Researcher: The target is a KTSC domain-containing protein from Paracoccaceae, with this sequence: MPEVKSKMFSHVDYENGTLKVTMHGGKVYHHDGVPEATYKSLLASPSVGQFYNGQIKTKHPHRKNT

The starting antibody Fv is: VH: EVQLVESGGGLVQPGGSLRLSCAASGFDIDDASIHWVRKAPGKGLEWVARIIPVIDDTRYADSVKGRFTISADTSKNTAYLQMNSLRAEDTAVYYCSRYQYIGGELGNYWGQGTLVTVSS VL: DIQMTQSPSSLSASVGDRVTITCRASQDISSDLAWYQEKPGKAPKLLIYSADYLASGVPSRFSGSRSGTDFTLTISSLQPEDFATYYCQQYYNDPLTFGQGTKVEIK

Folding the sequences together gives this model.
Amino acid sequence: MPEVKSKMFSHVDYENGTLKVTMHGGKVYHHDGVPEATYKSLLASPSVGQFYNGQIKTKHPHRKNT
Amino acid sequence: EVQLVESGGGLVQPGGSLRLSCAASGFDIDDASIHWVRKAPGKGLEWVARIIPVIDDTRYADSVKGRFTISADTSKNTAYLQMNSLRAEDTAVYYCSRYQYIGGELGNYWGQGTLVTVSS
Amino acid sequence: DIQMTQSPSSLSASVGDRVTITCRASQDISSDLAWYQEKPGKAPKLLIYSADYLASGVPSRFSGSRSGTDFTLTISSLQPEDFATYYCQQYYNDPLTFGQGTKVEIK
């Protein structure tokens, strides 16, 4: 599980079109339907928090009750 | 080992063109963003442009928009800055830099820079 | 564009001094701020990212802090190799703007 040194995430995982983000408080969100190129772009972004909020959170809403 | 090597700088007349190269080794540019930053004589650092090669997403500073084009050739692991309609104020050392937040820190590796002089 | 106002423009200090440099962002940038060290003839070197995370291989005398849109770089005990120009950079939104720099000189 890749570590992400940001103020927002502790970890980010990707498998079969699902992005899993783990917050520093331990909360986990699963986002389905995320293209691999979008995941790679998140990892390439200088501001992972801004990318997540603008490109993932709004376009690929997380599952409820995960 | 991560390395970035700039090349292509030189002396050019106003209105001329020049293409800078940023050859990367030790990482795949398709996993990162590649940025150009310049330092003009007697001035501070100025961000110029960046590309996220995996999605071919580009951004430019207003001072160069319409004149400069950033691109990448992932098969050569190299980014480029095509500079057209050059002006005296474009005279600077141009650095390429990798920004990557994943796999560790906000990894920020810079090349040695290449000098562009725009003068009659 | 997000403007980064860096102060002071220059300062003179002696080895062993505590040095502080500040940057103010023109809007909220969260903690998406880096500090760089630049020496003549060399590329900038990352010191601090995410406002207060120390970059790998950087001595612990360097530290960063954030209070709202005000950011501070502190060198707790200045060493001879620390005489350089320092820049802050926000990476919250494109364009990724720098402060104007602070030159730290030998007194």
């Amino acid at each position: 599980m890749p570590e992400v040194k940001s103020k927002m995430f502790s970890h980010v995982d990707y498998e079969n079109g699902t992005l899993k983000v783990t917050m520093h408080g331990g909360k986990v969100y699963h986002h389905d339907g995320v293209p691999e190129a979008t995941y790679k772009s998140l990892l390439a972004s200088p501001s992972v928090g801004q990318f997540y909020n603008g490109q993932i959170k709004t376009k690929h809403p997380h599952r409820k009750n995960t | 080992e991560v390395q970035l090597v700039e090349s292509g700088g030189g002396l050019v007349q106003p209105g001329g063109s020049l293409r800078l190269s940023c050859a990367a080794s030790g990482f795949d540019i398709d996993d990162a963003s590649i940025h150009w930053v310049r330092k003009a004589p007697g001035k501070g650092l100025e961000w110029v442009a960046r590309i996220i090669p995996v999605i071919d997403d580009t951004r430019y500073a207003d001072s160069v928009k319409g004149r400069f084009t950033i691109s990448a050739d992932t098969s050569k692991n190299t980014a480029y800055l095509q500079m057209n309609s050059l002006r005296a104020e474009d005279t600077a050392v141009y650095y390429c830099s990798r920004y990557q937040y994943i796999g560790g820190e906000l990894g920020n590796y810079w090349g040695q820079g290449t000098l562009v002089t725009v003068s009659s | 564009d997000i403007q980064m106002t860096q102060s002071p423009s220059s300062l003179s200090a002696s080895v062993g001094d505590r040095v502080t440099i500040t940057c103010r962002a023109s809007q909220d940038i969260s903690s998406d701020l880096a500090w760089y060290q630049e020496k003549p003839g060399k590329a900038p070197k990352l010191l601090i990212y995410s406002a207060d995370y120390l970059a790998s291989g950087v001595p612990s005398r360097f530290s960063g802090s954030r209070s709202g849109t005000d950011f501070t770089l502190t060198i707790s005990s200045l060493q001879p190799e620390d005489f350089a120009t320092y820049y802050c950079q926000q990476y919250y939104n494109d364009p990724l703007t720098f402060g104007q720099g602070t030159k730290v000189e030998i007194k």

Modeller: All structures and outcomes here are computed predictions, and none comes from an experiment.

Researcher: Numbering the heavy chain (HC) and light chain (LC) each sequentially, what does HC G104D do in CDR-H3?

Modeller: Predicted affinity is essentially unchanged. The glycine only grazes target E3 and K5, and the aspartate rests against K5 without forming a salt bridge. The starting design remains the parent.

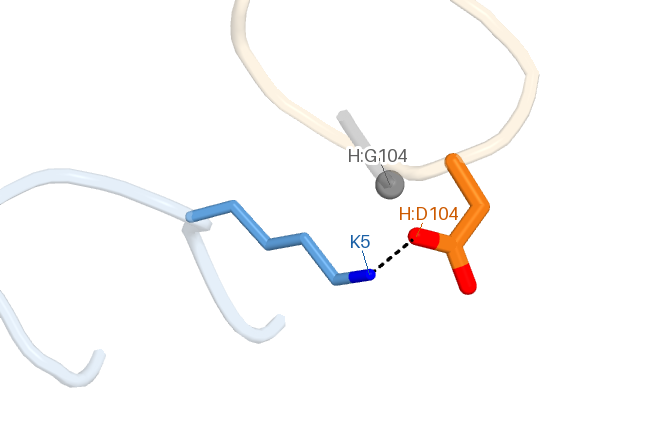
HC G104D beside target K5, with the old side chain in gray, the new one in orange and the target in blue. Throughout, dashed lines are the polar contacts of just the one model drawn; the discussion ignores those that don't recur across predictions.

Researcher: What about HC H35W, in CDR-H1?

Modeller: It ranks level with the parent and is not kept. Tryptophan packs on target P46, which histidine hardly reaches. HC R50 also meets P46, and HC Y99 hydrogen-bonds to its backbone. However, HC S33 loses its hydrogen bond to the target A44 backbone and LC Y91 leaves target S47, so gains and losses may cancel.

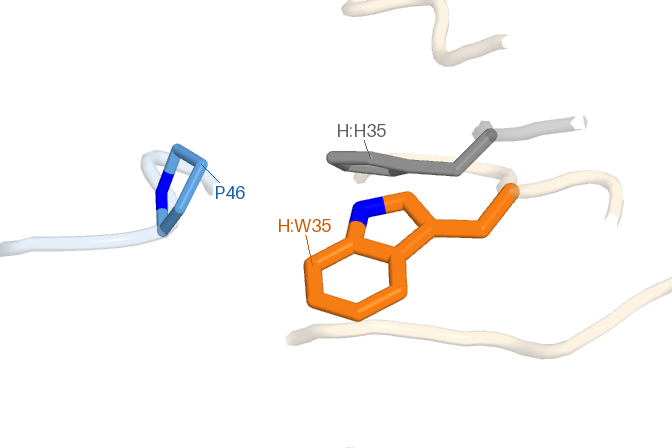
HC H35W with target P46.

Researcher: And LC Y91L, in CDR-L3?

Modeller: That mutant is predicted to bind more tightly and becomes the parent. Tyrosine lies against target P46 and S47, whereas leucine keeps only P46. HC Y101 gains contact with target L43, while HC Y99 slips off P46. A smaller aliphatic side chain may suit the nonpolar proline ring and let the neighbouring loops settle.

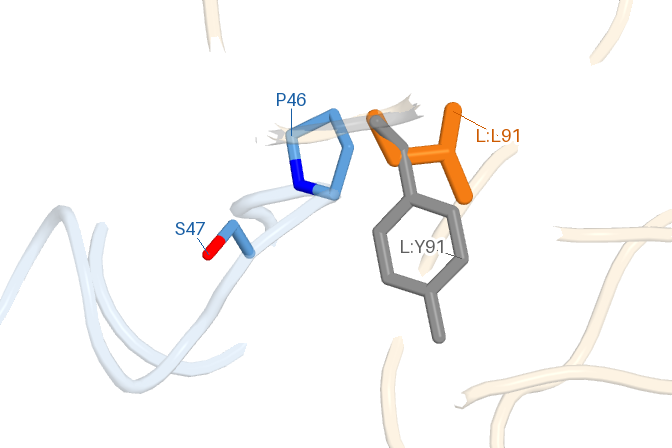
LC Y91L with target P46 and S47.

Researcher: How does LC S31A fare, in CDR-L1?

Modeller: The calculation has no real preference, so serine stays. Both residues sit against target K7, suggesting that this contact does not need the hydroxyl.

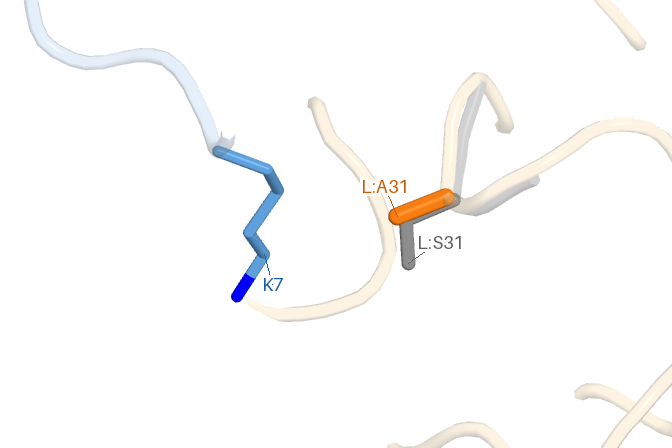
LC S31A with target K7.

Researcher: What happens with HC Y99F, in CDR-H3?

Modeller: Predicted affinity is higher, and the swap joins the parent. Either ring only brushes target A44, so the contacts do not explain the gain. One possibility is that the tyrosine hydroxyl is costly to bury without a good partner.

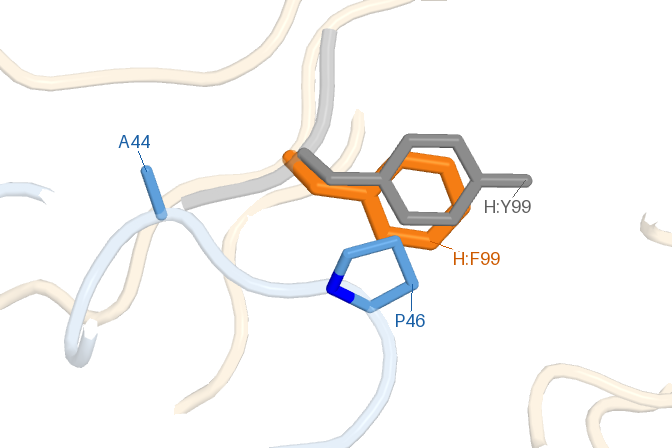
HC Y99F with target A44 and P46.

Researcher: Two residues along, what about HC Y101H?

Modeller: It ranks about the same, and the parent keeps tyrosine. Both residues pack on target L43 and V48 and form a backbone-to-backbone hydrogen bond with L43. Histidine gives up target V4 but adds hydrogen bonds to the backbone of target L43 and S45, apparently an even exchange of nonpolar for polar contact.

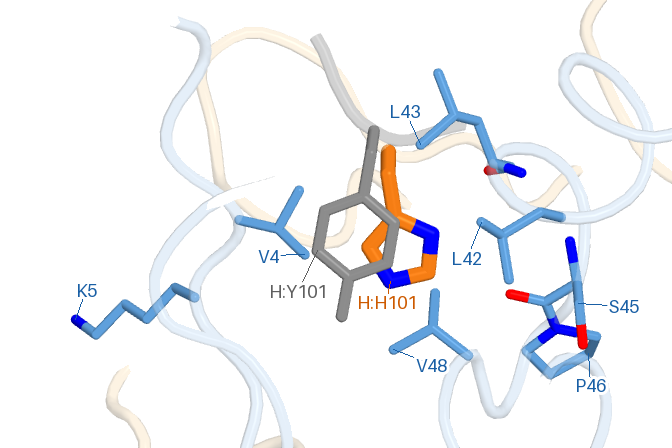
HC Y101H with target residues including V4, L43, S45 and V48.

Researcher: And HC I52Y/Q100K, in CDR-H2 and CDR-H3?

Modeller: The pair is favored by the calculation, and both swaps are carried forward. HC I52 packs only on target S41. Tyrosine spreads across target S41, A44, S45 and F51 and hydrogen-bonds to S45, a good use of a broad ring with a polar tip. At HC 100, glutamine skims target L43, and lysine skims L43 and A44. The tyrosine makes the more visible change, but neither swap appears alone, so the credit belongs to the pair.

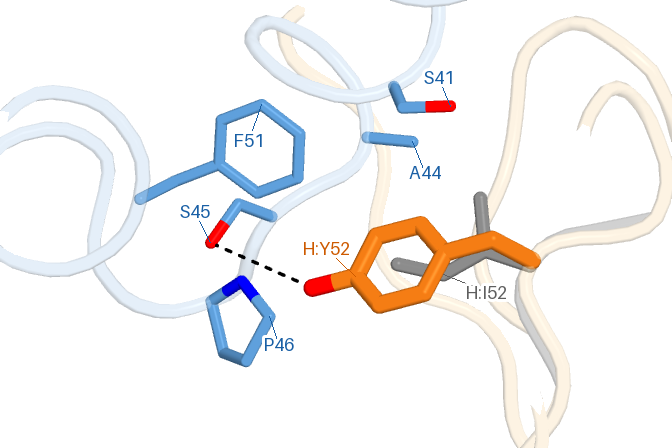
HC I52Y with target S41, A44, S45, P46 and F51.

Researcher: Returning to HC 104, what does G104P do?

Modeller: The mutant is predicted to bind far more weakly and is dropped. In this parent, the glycine backbone hydrogen-bonds to the backbone of target K5, whereas proline makes no lasting contact. HC Y101 loses target V4 and its backbone bond with L43, and HC Y52 leaves target F51. New contacts, HC Y101 with target P46 and HC I102 with V4 and L43, do not compensate. Since aspartate is tolerated in the starting design, the likely problem is proline's rigid backbone and missing amide hydrogen, rather than simply having a side chain.

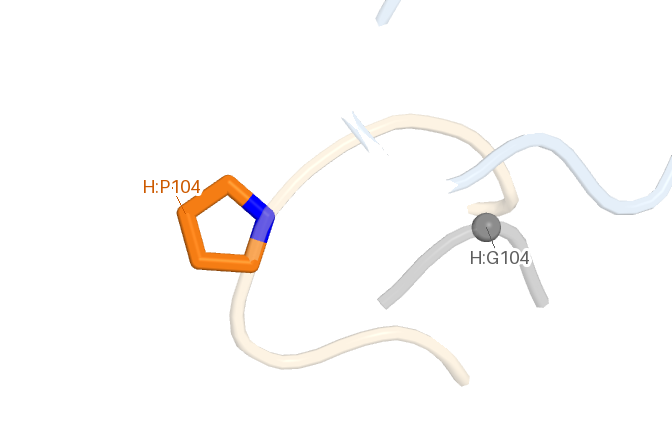
HC G104P with the old binder overlaid on the new pose, and no target residue near enough to be drawn.

Researcher: What does HC Y101H do in the current parent?

Modeller: Again the ranking hardly moves, and tyrosine stays. Histidine loses the packing on target V4 and a hydrogen bond that tyrosine now makes to the target K5 backbone. It adds a bond to the L43 backbone. Both rings retain the L43 and V48 packing and the backbone pairing with L43, which may be what counts here.

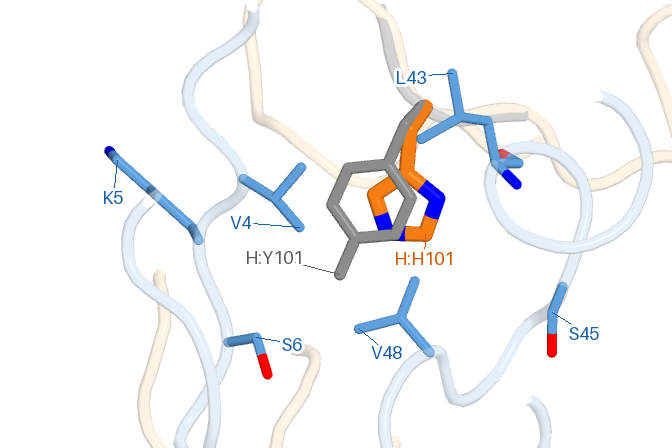
HC Y101H with target residues including V4, K5, L43 and V48.

Researcher: How about HC S33T/F99Y, in CDR-H1 and CDR-H3?

Modeller: Predicted affinity is lower, so neither is kept. Threonine, like serine, touches target A44 and hydrogen-bonds to its backbone, and both rings at HC 99 now pack on target P46. The differences lie elsewhere: HC I55 gains target S41, but HC Y52 loses A44, HC V54 loses K40, and LC N93 loses its hydrogen bond to target Q50. The result fits the earlier preference for phenylalanine, though threonine's extra methyl could also contribute.

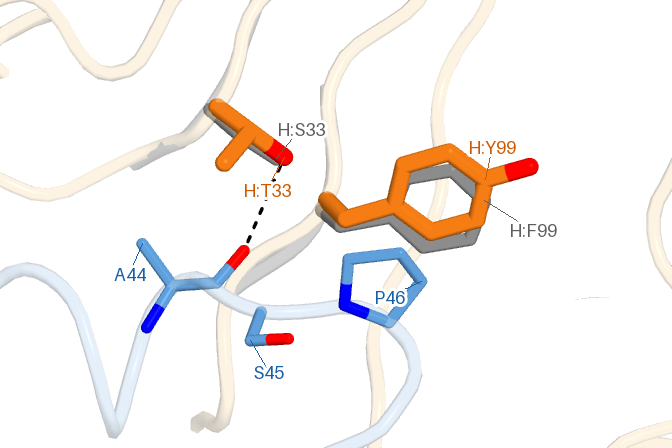
HC S33T/F99Y with target A44, S45 and P46.

Researcher: What about LC L91I?

Modeller: The model sees little difference, and leucine remains. Both isomers pack on target P46, so the branching seems unimportant. HC V54 loses contact with target K40 at no evident cost.

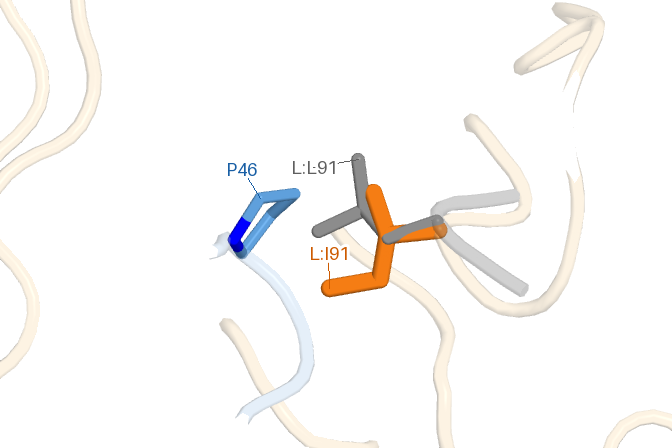
LC L91I with target P46.

Researcher: And HC I55F, in CDR-H2?

Modeller: By the model, it is less likely to bind, so isoleucine stays. Phenylalanine keeps target A37 and adds S41, while HC V54 comes off target K40. That same loss is harmless with LC L91I, so it is a weak explanation. The ring may be too bulky against this target helix, although the contacts do not establish that.

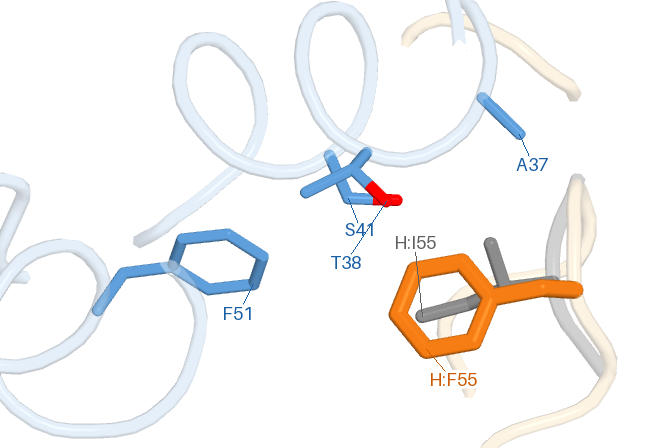
HC I55F with target A37, T38, S41 and F51.

Researcher: Next door, what does HC V54A do?

Modeller: It ranks better and becomes the parent. Valine touches target A37 and K40, and alanine only A37. Meanwhile HC D30 gains a salt bridge to K40, and HC I55 extends onto target S41 and F51. Removing two methyl groups plausibly makes room for these neighbours to engage the target.

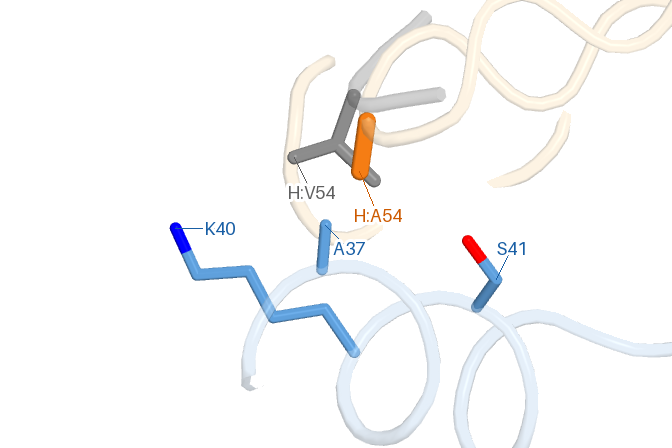
HC V54A with target A37, K40 and S41.

Researcher: What happens with HC K100Y?

Modeller: The calculation disfavors it, and lysine is retained. Both side chains have only glancing contact with target L43 and A44, so local packing offers no explanation. LC N93 loses its hydrogen bond to target Q50, which hints at an indirect effect on how the antibody sits.

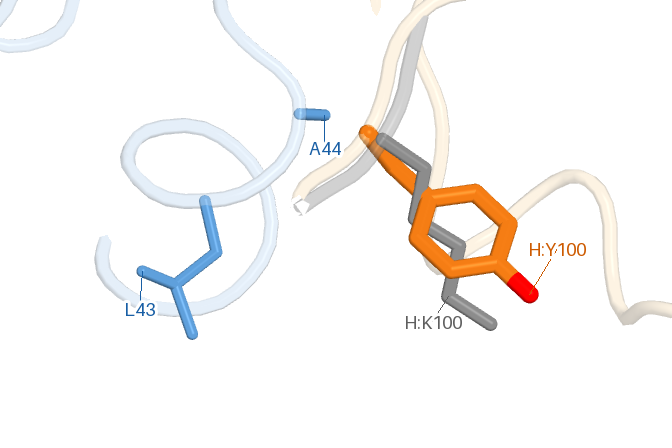
HC K100Y with target L43 and A44.

Researcher: And HC D31W, in CDR-H1?

Modeller: Predicted affinity stays about where it is, so the parent stands. Aspartate forms a salt bridge with target K40, and tryptophan replaces it with packing on target Y39 and K40. HC A54 also gains K40, while HC Y101 loses its hydrogen bond to the target K5 backbone. The added packing may offset the lost polar bonds, especially with HC D30 still paired to K40.

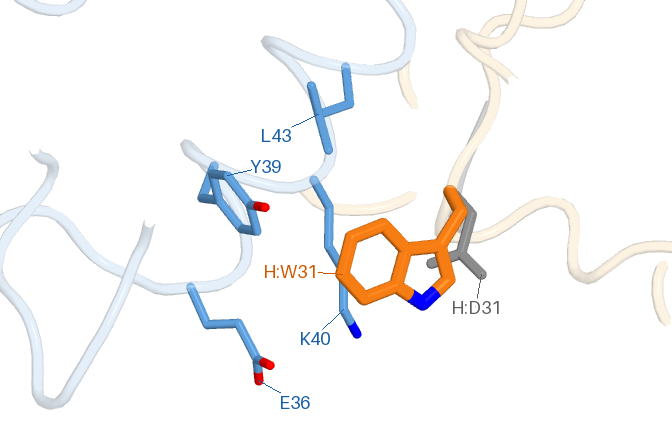
HC D31W with target E36, Y39, K40 and L43.

Researcher: Which design comes out best overall?

Modeller: The one carrying HC I52Y/V54A/Y99F/Q100K and LC Y91L. It ranks far better than the start, and its interface is predicted with confidence. Its sequence is: VH: EVQLVESGGGLVQPGGSLRLSCAASGFDIDDASIHWVRKAPGKGLEWVARIYPAIDDTRYADSVKGRFTISADTSKNTAYLQMNSLRAEDTAVYYCSRFKYIGGELGNYWGQGTLVTVSS VL: DIQMTQSPSSLSASVGDRVTITCRASQDISSDLAWYQEKPGKAPKLLIYSADYLASGVPSRFSGSRSGTDFTLTISSLQPEDFATYYCQQLYNDPLTFGQGTKVEIK

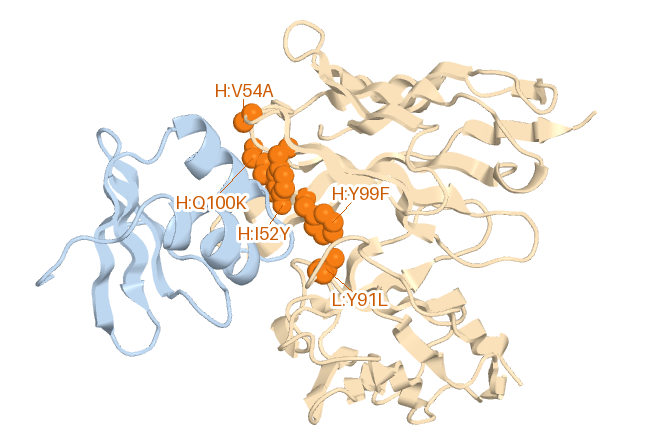
The whole final complex, with the target in pale blue, the binder in pale orange and side chains that differ from the start as orange spheres.

Researcher: So what does this target want from a binder?

Modeller: The predictions favor nonpolar side chains around target P46, which meets HC F99, HC L106 and LC L91. Phenylalanine is preferred to tyrosine at HC 99, and leucine or isoleucine suits LC 91. Along target A37 to S45 and at F51, they favor a small residue at HC 54, isoleucine at HC 55, and tyrosine at HC 52, adopted together with lysine at HC 100. HC 101 takes tyrosine or histidine against target L43 and V48.

Backbone hydrogen bonds run from HC Y101 to target L43 and from HC G104 to target K5, and HC S33 bonds to the A44 backbone. The modelled interface also pairs target lysines with acids, K40 with HC D30 and D31 and K7 with LC D52, although HC D31 can give way to tryptophan. LC Y53 covers target K5 to K7, LC D32 hydrogen-bonds to target S47, and LC Y92 and N93 hold target Q50, but no swap probes those binder positions.

Above all, the predictions disfavor proline at HC 104. They also argue against phenylalanine at HC 55, tyrosine at HC 100 and the HC S33T/F99Y pair. No lone swap to a larger aromatic improves the ranking, whereas trimming HC 54, HC 99 and LC 91 does.